# Reading a nanobody interface on an XRE family regulator

An aspartate projects from a helix of the target, an XRE family transcriptional regulator from an unclassified Mesorhizobium, and meets the backbone of the starting nanobody's CDR3 loop.

Target sequence: MQSTDIIDTVNAVLRSTRTRQRELAEFCRVTQGHVSKVLSRKVPPSAGLEADLADWLVKADSTATASGSELEEAMSRLRNAPEEHRMHILHILNNLSALV

Starting nanobody: QVQLQESGGGLVQAGGSLRLSCAASGRSISRYTIGWFRQAPGKEREFVATVLENLGVTVYADFVKGRFTLSRDNAKNMVYLQMNSLKPEDTAVYYCGAVGRFGGGYFANKADYWGQGTQVTVSS

The two are predicted to dock like this:
């Protein structure tokens, strides 16, 4: 597991996802010019901005495995389904599992 | 629902170390992104550290400067924050927070789960 400073991590994720700094600035509700200065280490991030950068990274991390999260959430909803639907749900799941 | 409880805070001299623990119950921590935050009186809550499991990195706030180490023990359902070289400005209540790993909320709102906090006091 790689350990990195948040500024270095944000820069790496922007590059790997081909996300423009303007999108990050909109997420953090600051100007692009301010984000640019923070990401180039010309000014330090405020506590508020650093929390927003952390949240942006969490979003980027969760979307990298959105199919896994969607499956987990779907399984939870199916587990809680009304009993009169469970046999139909089981039939659907068995048909889907045959695709693997 | 996951429930979080911090422990390990206390009074320590500048230059000292503390190990904070975040115990989770109700659900496995593998379903969540767990992060540490802190808040000093009269200041806003600020990010300290988190693990981004899917991206494979542990991320630290700029002020940490290599002094803190975050780790997990999935078998014990625990997250730890080893804090070394403590300074008086590290004095705060430390919180662990959890967000859904696969499309949950953000730390900055109340959408997911927070612990009660543990006080860390660093004397000069």

Every structure and outcome here is a computed view of the interface, not a laboratory measurement. Numbering runs sequentially along each chain and follows no antibody scheme. Each trial changes the current lead, meaning the best binder so far.

## CDR3 and CDR2 along the target helix

The binder's Phe107, in CDR3, rests against target Val58 and hydrogen-bonds through its backbone to that aspartate, Asp55. Is Phe107Arg a favourable change for binding?

No, it is predicted to be unfavourable. Arginine forms salt bridges with target Asp52 and Asp55, but the Val58 contact goes, and binder Tyr106 leaves target Phe27. In this setting, the charge pairs may not repay the lost packing.

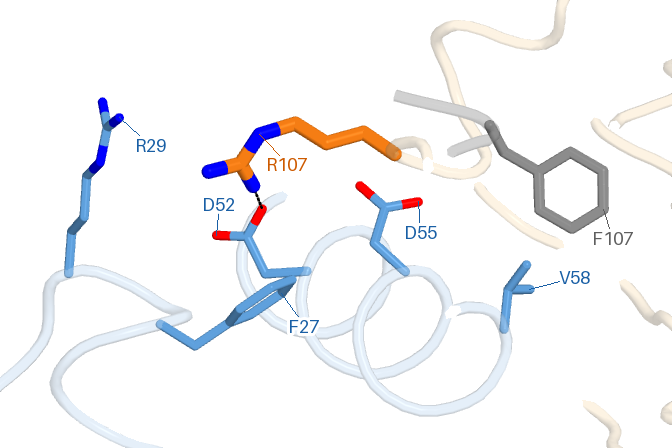
Phe107Arg near target Asp52, Asp55 and Val58, with the old side chain gray, the new one orange and target residues blue. Each close-up shows one of several predicted models, with close polar atoms joined by dashes; a bond that most other predictions lack is treated as absent in the text.

In CDR2, Leu52 lies against target Leu57, Val58 and Asp61, while binder Asn54 hydrogen-bonds to that same Asp61. Is the variant with Leu52Asn and Asn54His a weaker or stronger partner?

Much weaker, the prediction suggests. No reliable pose emerges, so its contacts cannot be read. Making a hydrophobic contact polar could be costly, as could disturbing the hydrogen bonds.

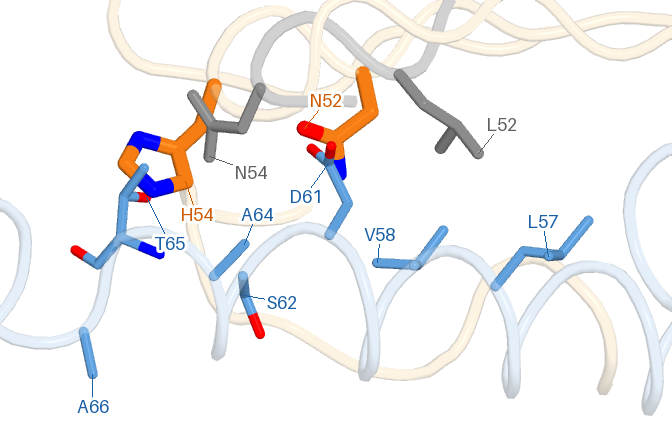
Leu52Asn and Asn54His, laid onto the earlier pose, near target Leu57, Val58 and Asp61.

The binder still has Phe107 beside target Asp55 and Val58. Could Phe107Lys give it a tighter hold?

No, the modelled hold is looser. Lysine keeps the backbone bond but not the Val58 contact, and binder Tyr106 loses target Phe27 and Asp55. Despite gains elsewhere, this version of the loop seems to pack better with phenylalanine.

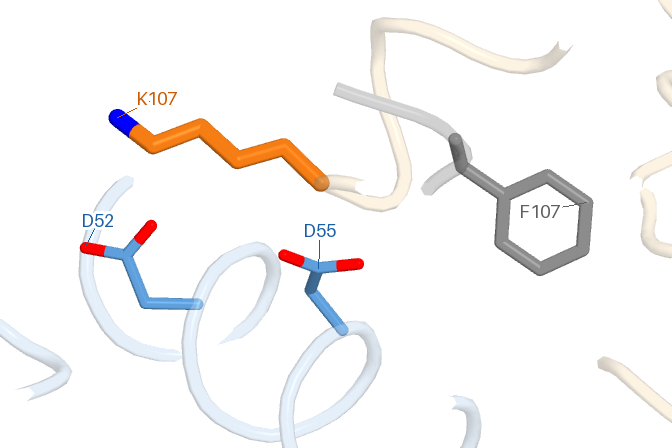
Phe107Lys near target Asp52 and Asp55, with the old binder laid onto the new pose.

## CDR3 around target Asp55

Binder Ala108 bonds through its backbone to target Asp55, while binder Lys110 has no steady target contact. If we make Ala108Leu and Lys110Arg, do we lose affinity?

No, predicted affinity rises, and both changes enter the current lead. Leucine trades the backbone bond for packing against target Ala51, arginine makes no lasting contact, and binder Glu53 gains a backbone bond to target Asp61. The added hydrophobic surface may help, though neither change is tested alone.

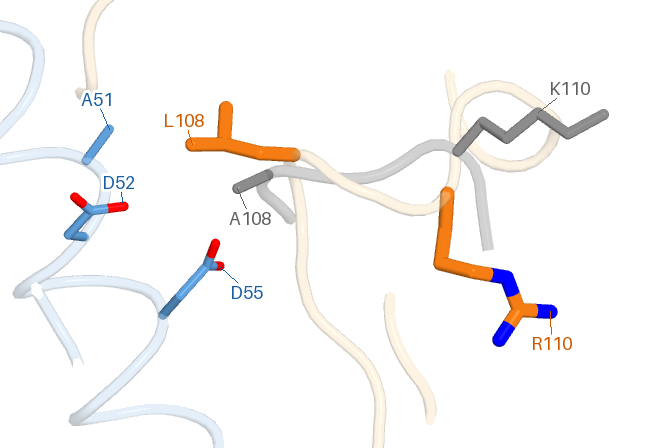
Ala108Leu and Lys110Arg, with target Ala51, Asp52 and Asp55.

In this new background, binder Phe107 still meets target Asp55 and Val58. Should the Phe107Arg variant bind worse than the current lead?

No, it is expected to bind better, and it is carried forward. Arginine only grazes target Phe27 and Asp55, so the contacts do not explain the gain. The reversal from the first trial suggests that this position's preference depends on its neighbours.

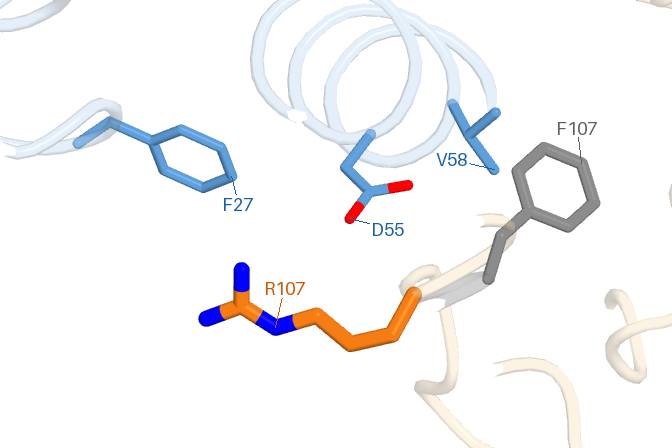
Phe107Arg beside target Phe27, Asp55 and Val58.

Could Arg107Lys, replacing the arginine that brushes target Phe27 and Asp55, weaken the interaction?

Unlikely; predicted binding stays similar, and arginine remains. Lysine just reaches target Asp55, so either long, positive side chain may now suit this acidic spot.

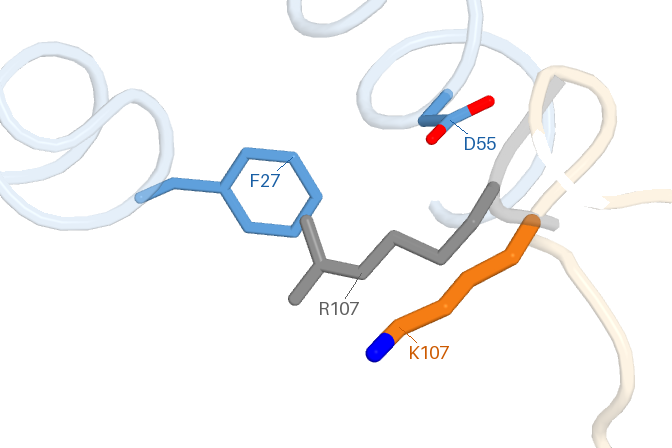
Arg107Lys beside target Phe27 and Asp55.

Binder Asn109 touches target Ala51 and hydrogen-bonds to target Asp55 through both backbone and side chain. Is Asn109Ser a favourable change?

Yes, it is computed to be favourable, and it joins the current lead. Serine gives up the Ala51 contact but keeps both bonds, and binder Arg107 now forms a salt bridge with target Asp55. A shorter hydrogen-bond donor may let the loop settle around the carboxylate.

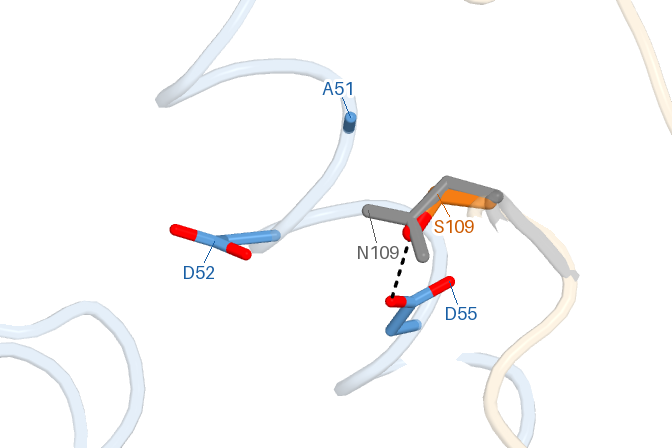
Asn109Ser near target Ala51, Asp52 and Asp55.

## Packing surfaces and the rest of CDR3

In CDR2, Leu55 contacts target Asp61 and Ala64; in CDR3, Tyr106 lies against target Phe27, Val58 and Lys59. Is the variant with Leu55Phe and Tyr106Trp a weaker or stronger partner?

Apparently neither, by prediction, so the current lead stands. Phenylalanine adds target Val13 and Ala60, and tryptophan adds target Asp55, while binder Val59 loses target Leu57. Larger rings seem to fit without offering a net benefit.

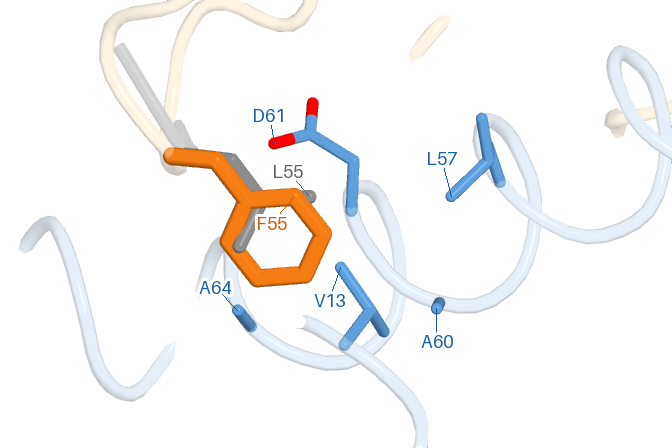
Leu55Phe among target Val13, Leu57, Ala60, Asp61 and Ala64.

Binder Tyr106 spans target Phe27, Val58 and Lys59, and binder Arg107 pairs with target Asp55. Could Tyr106Ile with Arg107Thr tighten the hold?

No, the predicted hold is far looser. Isoleucine reaches only target Val58 and Ser62, and threonine scarcely meets target Asp55. Losing the ring, the salt bridge or both probably accounts for the drop.

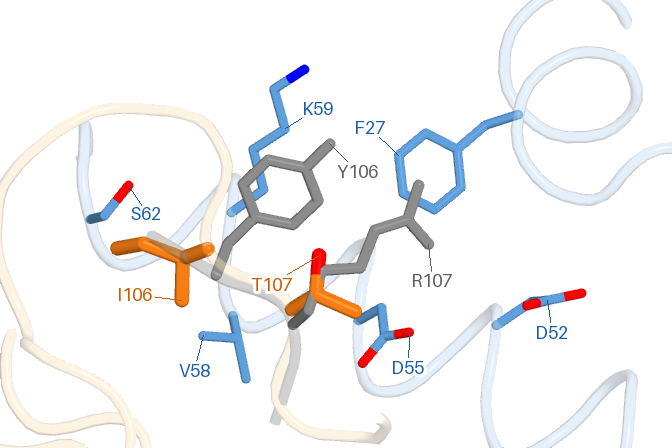
Tyr106Ile and Arg107Thr near target Phe27, Asp55, Val58, Lys59 and Ser62.

Earlier in CDR3, Gly100 and Arg101 make no consistent contact with the target. If we make Gly100Asn and Arg101Lys, do we lose affinity?

No, computed affinity is about the same, and the changes are not adopted. The new residues also stay off the target, which likely explains the indifference.

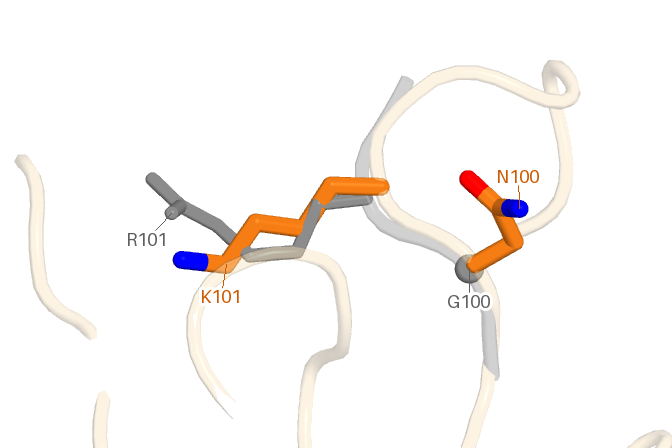
Gly100Asn and Arg101Lys, with no target residue close enough to draw.

In the current lead, Leu108 sits against target Val58 and bonds through its backbone to target Asp55. Should the Leu108Met variant bind worse?

Yes, it is predicted to bind worse. The backbone bond survives, but the Val58 contact does not, and binder Val57 loses target Thr4. Branched leucine may fill this space better than flexible methionine.

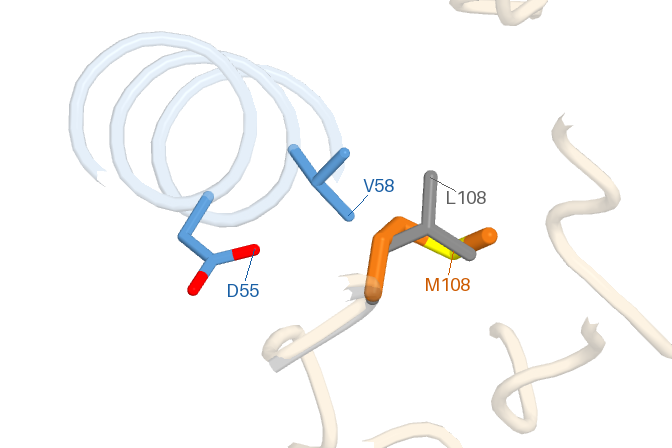
Leu108Met beside target Asp55 and Val58.

## CDR2 around target Asp61

Binder Asn54 hydrogen-bonds to target Asp61 and Ser67 and touches target Ala64. Could Asn54Tyr weaken the interaction?

Yes, it likely weakens the modelled interaction. Tyrosine lies against target Ala64 and Thr65 and keeps its own backbone bond to Asp61, but the bonds to the target's backbone at Asp61 and Ser67 disappear. A compact amide seems better suited to this end of the helix.

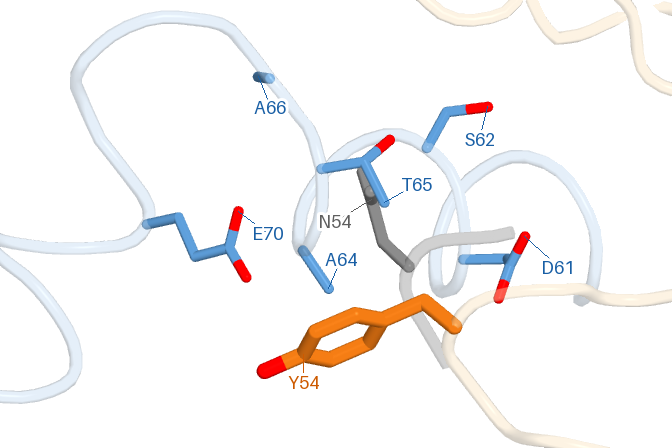
Asn54Tyr near target Asp61, Ala64 and Thr65.

Next door, binder Leu55 touches target Asp61 and Ala64, with a backbone bond to the former. Is Leu55Ile a favourable change?

It is neutral in the prediction, so leucine stays. Isoleucine keeps the Asp61 contacts but loses Ala64, and binder Gly56 loses its backbone bond to target Gln2. Leucine, isoleucine and phenylalanine all preserve the bond to target Asp61, which may matter more than their shapes.

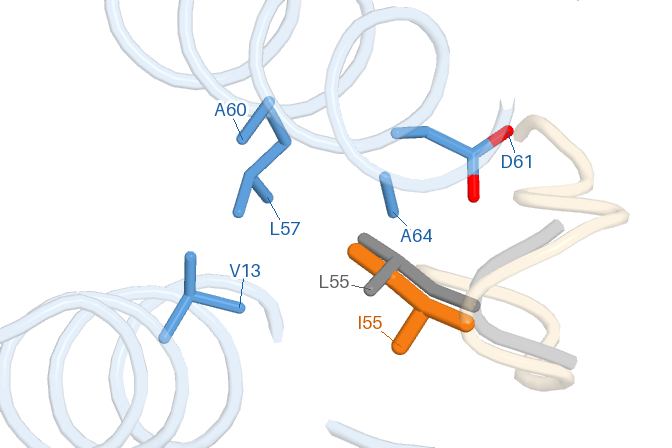
Leu55Ile among target Val13, Leu57, Ala60, Asp61 and Ala64.

## CDR3 across target Phe27, Asp55 and Val58

Binder Tyr106 covers target Phe27, Val58 and Lys59, while binder Ser109 hydrogen-bonds to target Asp55. Is the variant with Tyr106Phe and Ser109Leu a weaker or stronger partner?

Far weaker, it appears from the prediction. Phenylalanine retains the ring's contacts and adds target Asp55, whereas leucine touches target Ala51 and forfeits serine's bonds. Those bonds are the likelier loss, although the trial does not separate the changes.

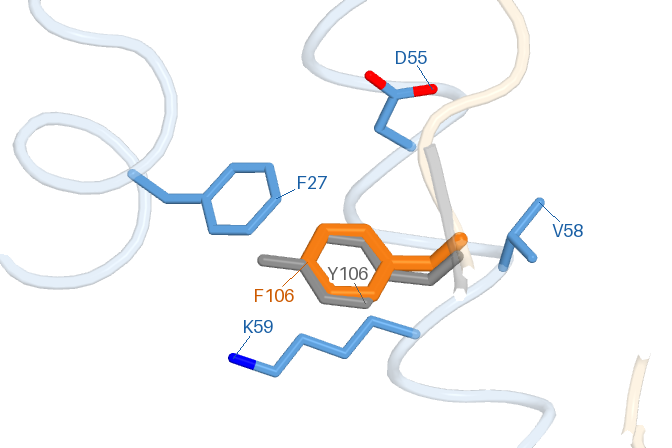
Tyr106Phe near target Phe27, Asp55, Val58 and Lys59.

Binder Arg107 lies against target Asp55 in a salt bridge. Could Arg107Gly give a tighter hold?

No, the computed hold is much looser. Glycine hardly reaches Asp55, and binder Tyr106, Glu46 and Val57 lose target Phe27, Ala47 and Thr4, respectively. Removing the side chain erases the charge pair and may leave the loop too mobile.

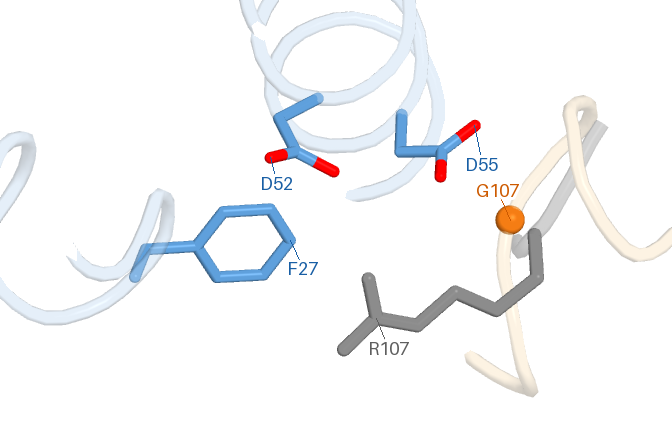
Arg107Gly near target Phe27, Asp52 and Asp55.

Binder Tyr106 and Leu108 share target Val58; the first also meets target Phe27 and Lys59, the second target Asp55. If we make Tyr106Ile and Leu108Tyr, do we lose affinity?

Yes, predicted affinity falls sharply. The new tyrosine holds on to target Asp55 and Val58, but isoleucine finds no stable contact. Binder Arg107 gains bonds to target Asp52 and Phe27 while approaching the like-charged target Arg29. Both trials containing Tyr106Ile fare badly, which implicates the missing ring without isolating it.

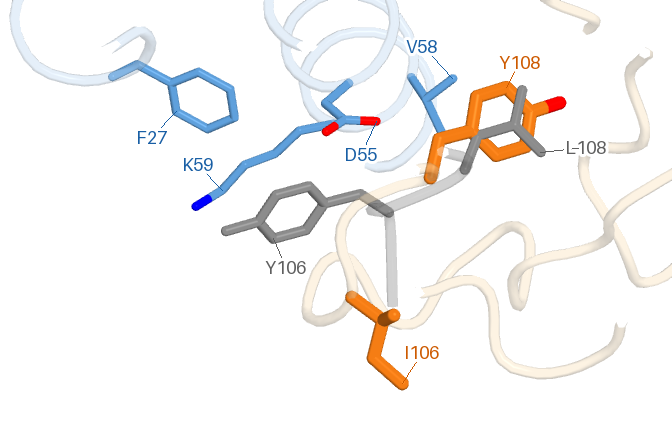
Tyr106Ile and Leu108Tyr near target Phe27, Asp55, Val58 and Lys59.

## The whole interface

The best design carries Phe107Arg, Ala108Leu, Asn109Ser and Lys110Arg. It is predicted to bind far better than the starting nanobody, with a confidently modelled interface.

Final sequence: QVQLQESGGGLVQAGGSLRLSCAASGRSISRYTIGWFRQAPGKEREFVATVLENLGVTVYADFVKGRFTLSRDNAKNMVYLQMNSLKPEDTAVYYCGAVGRFGGGYRLSRADYWGQGTQVTVSS

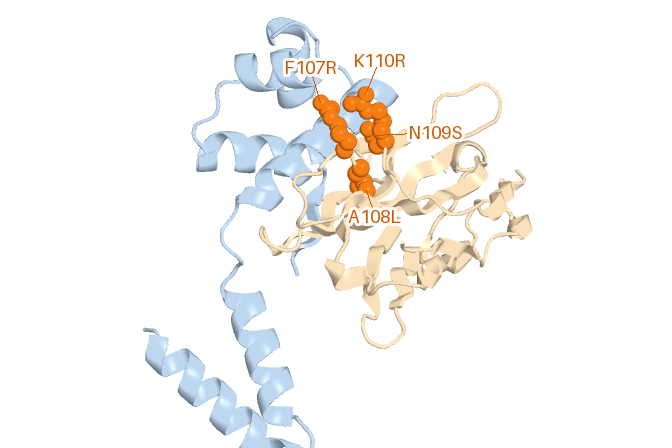
The final complex, with the target pale blue, the binder pale orange and side chains that differ from the start as orange spheres.

The predictions favour a binder that surrounds two target aspartates with hydrogen bonds and packs against the nonpolar surface beside them. At target Asp55, that means an aromatic ring at binder position 106, leucine at 108 and serine at 109. A long, positive side chain suits position 107, but its advantage appears only with Leu108 and Arg110 in place.

At target Asp61, they favour keeping binder Leu52 and Asn54, while position 55 accepts several hydrophobic shapes. Binder Gly56, Thr58 and Tyr60 pair backbones with the target's N-terminal segment, and binder Phe47 and Val59 pack against target Ile6, though no trial tests these positions.

The changes to avoid, on these predictions, are glycine at binder position 107, methionine at 108 and tyrosine at 54. Paired changes also warn, less specifically, against removing the ring at 106, making 52 polar or putting a bulky nonpolar residue at 109.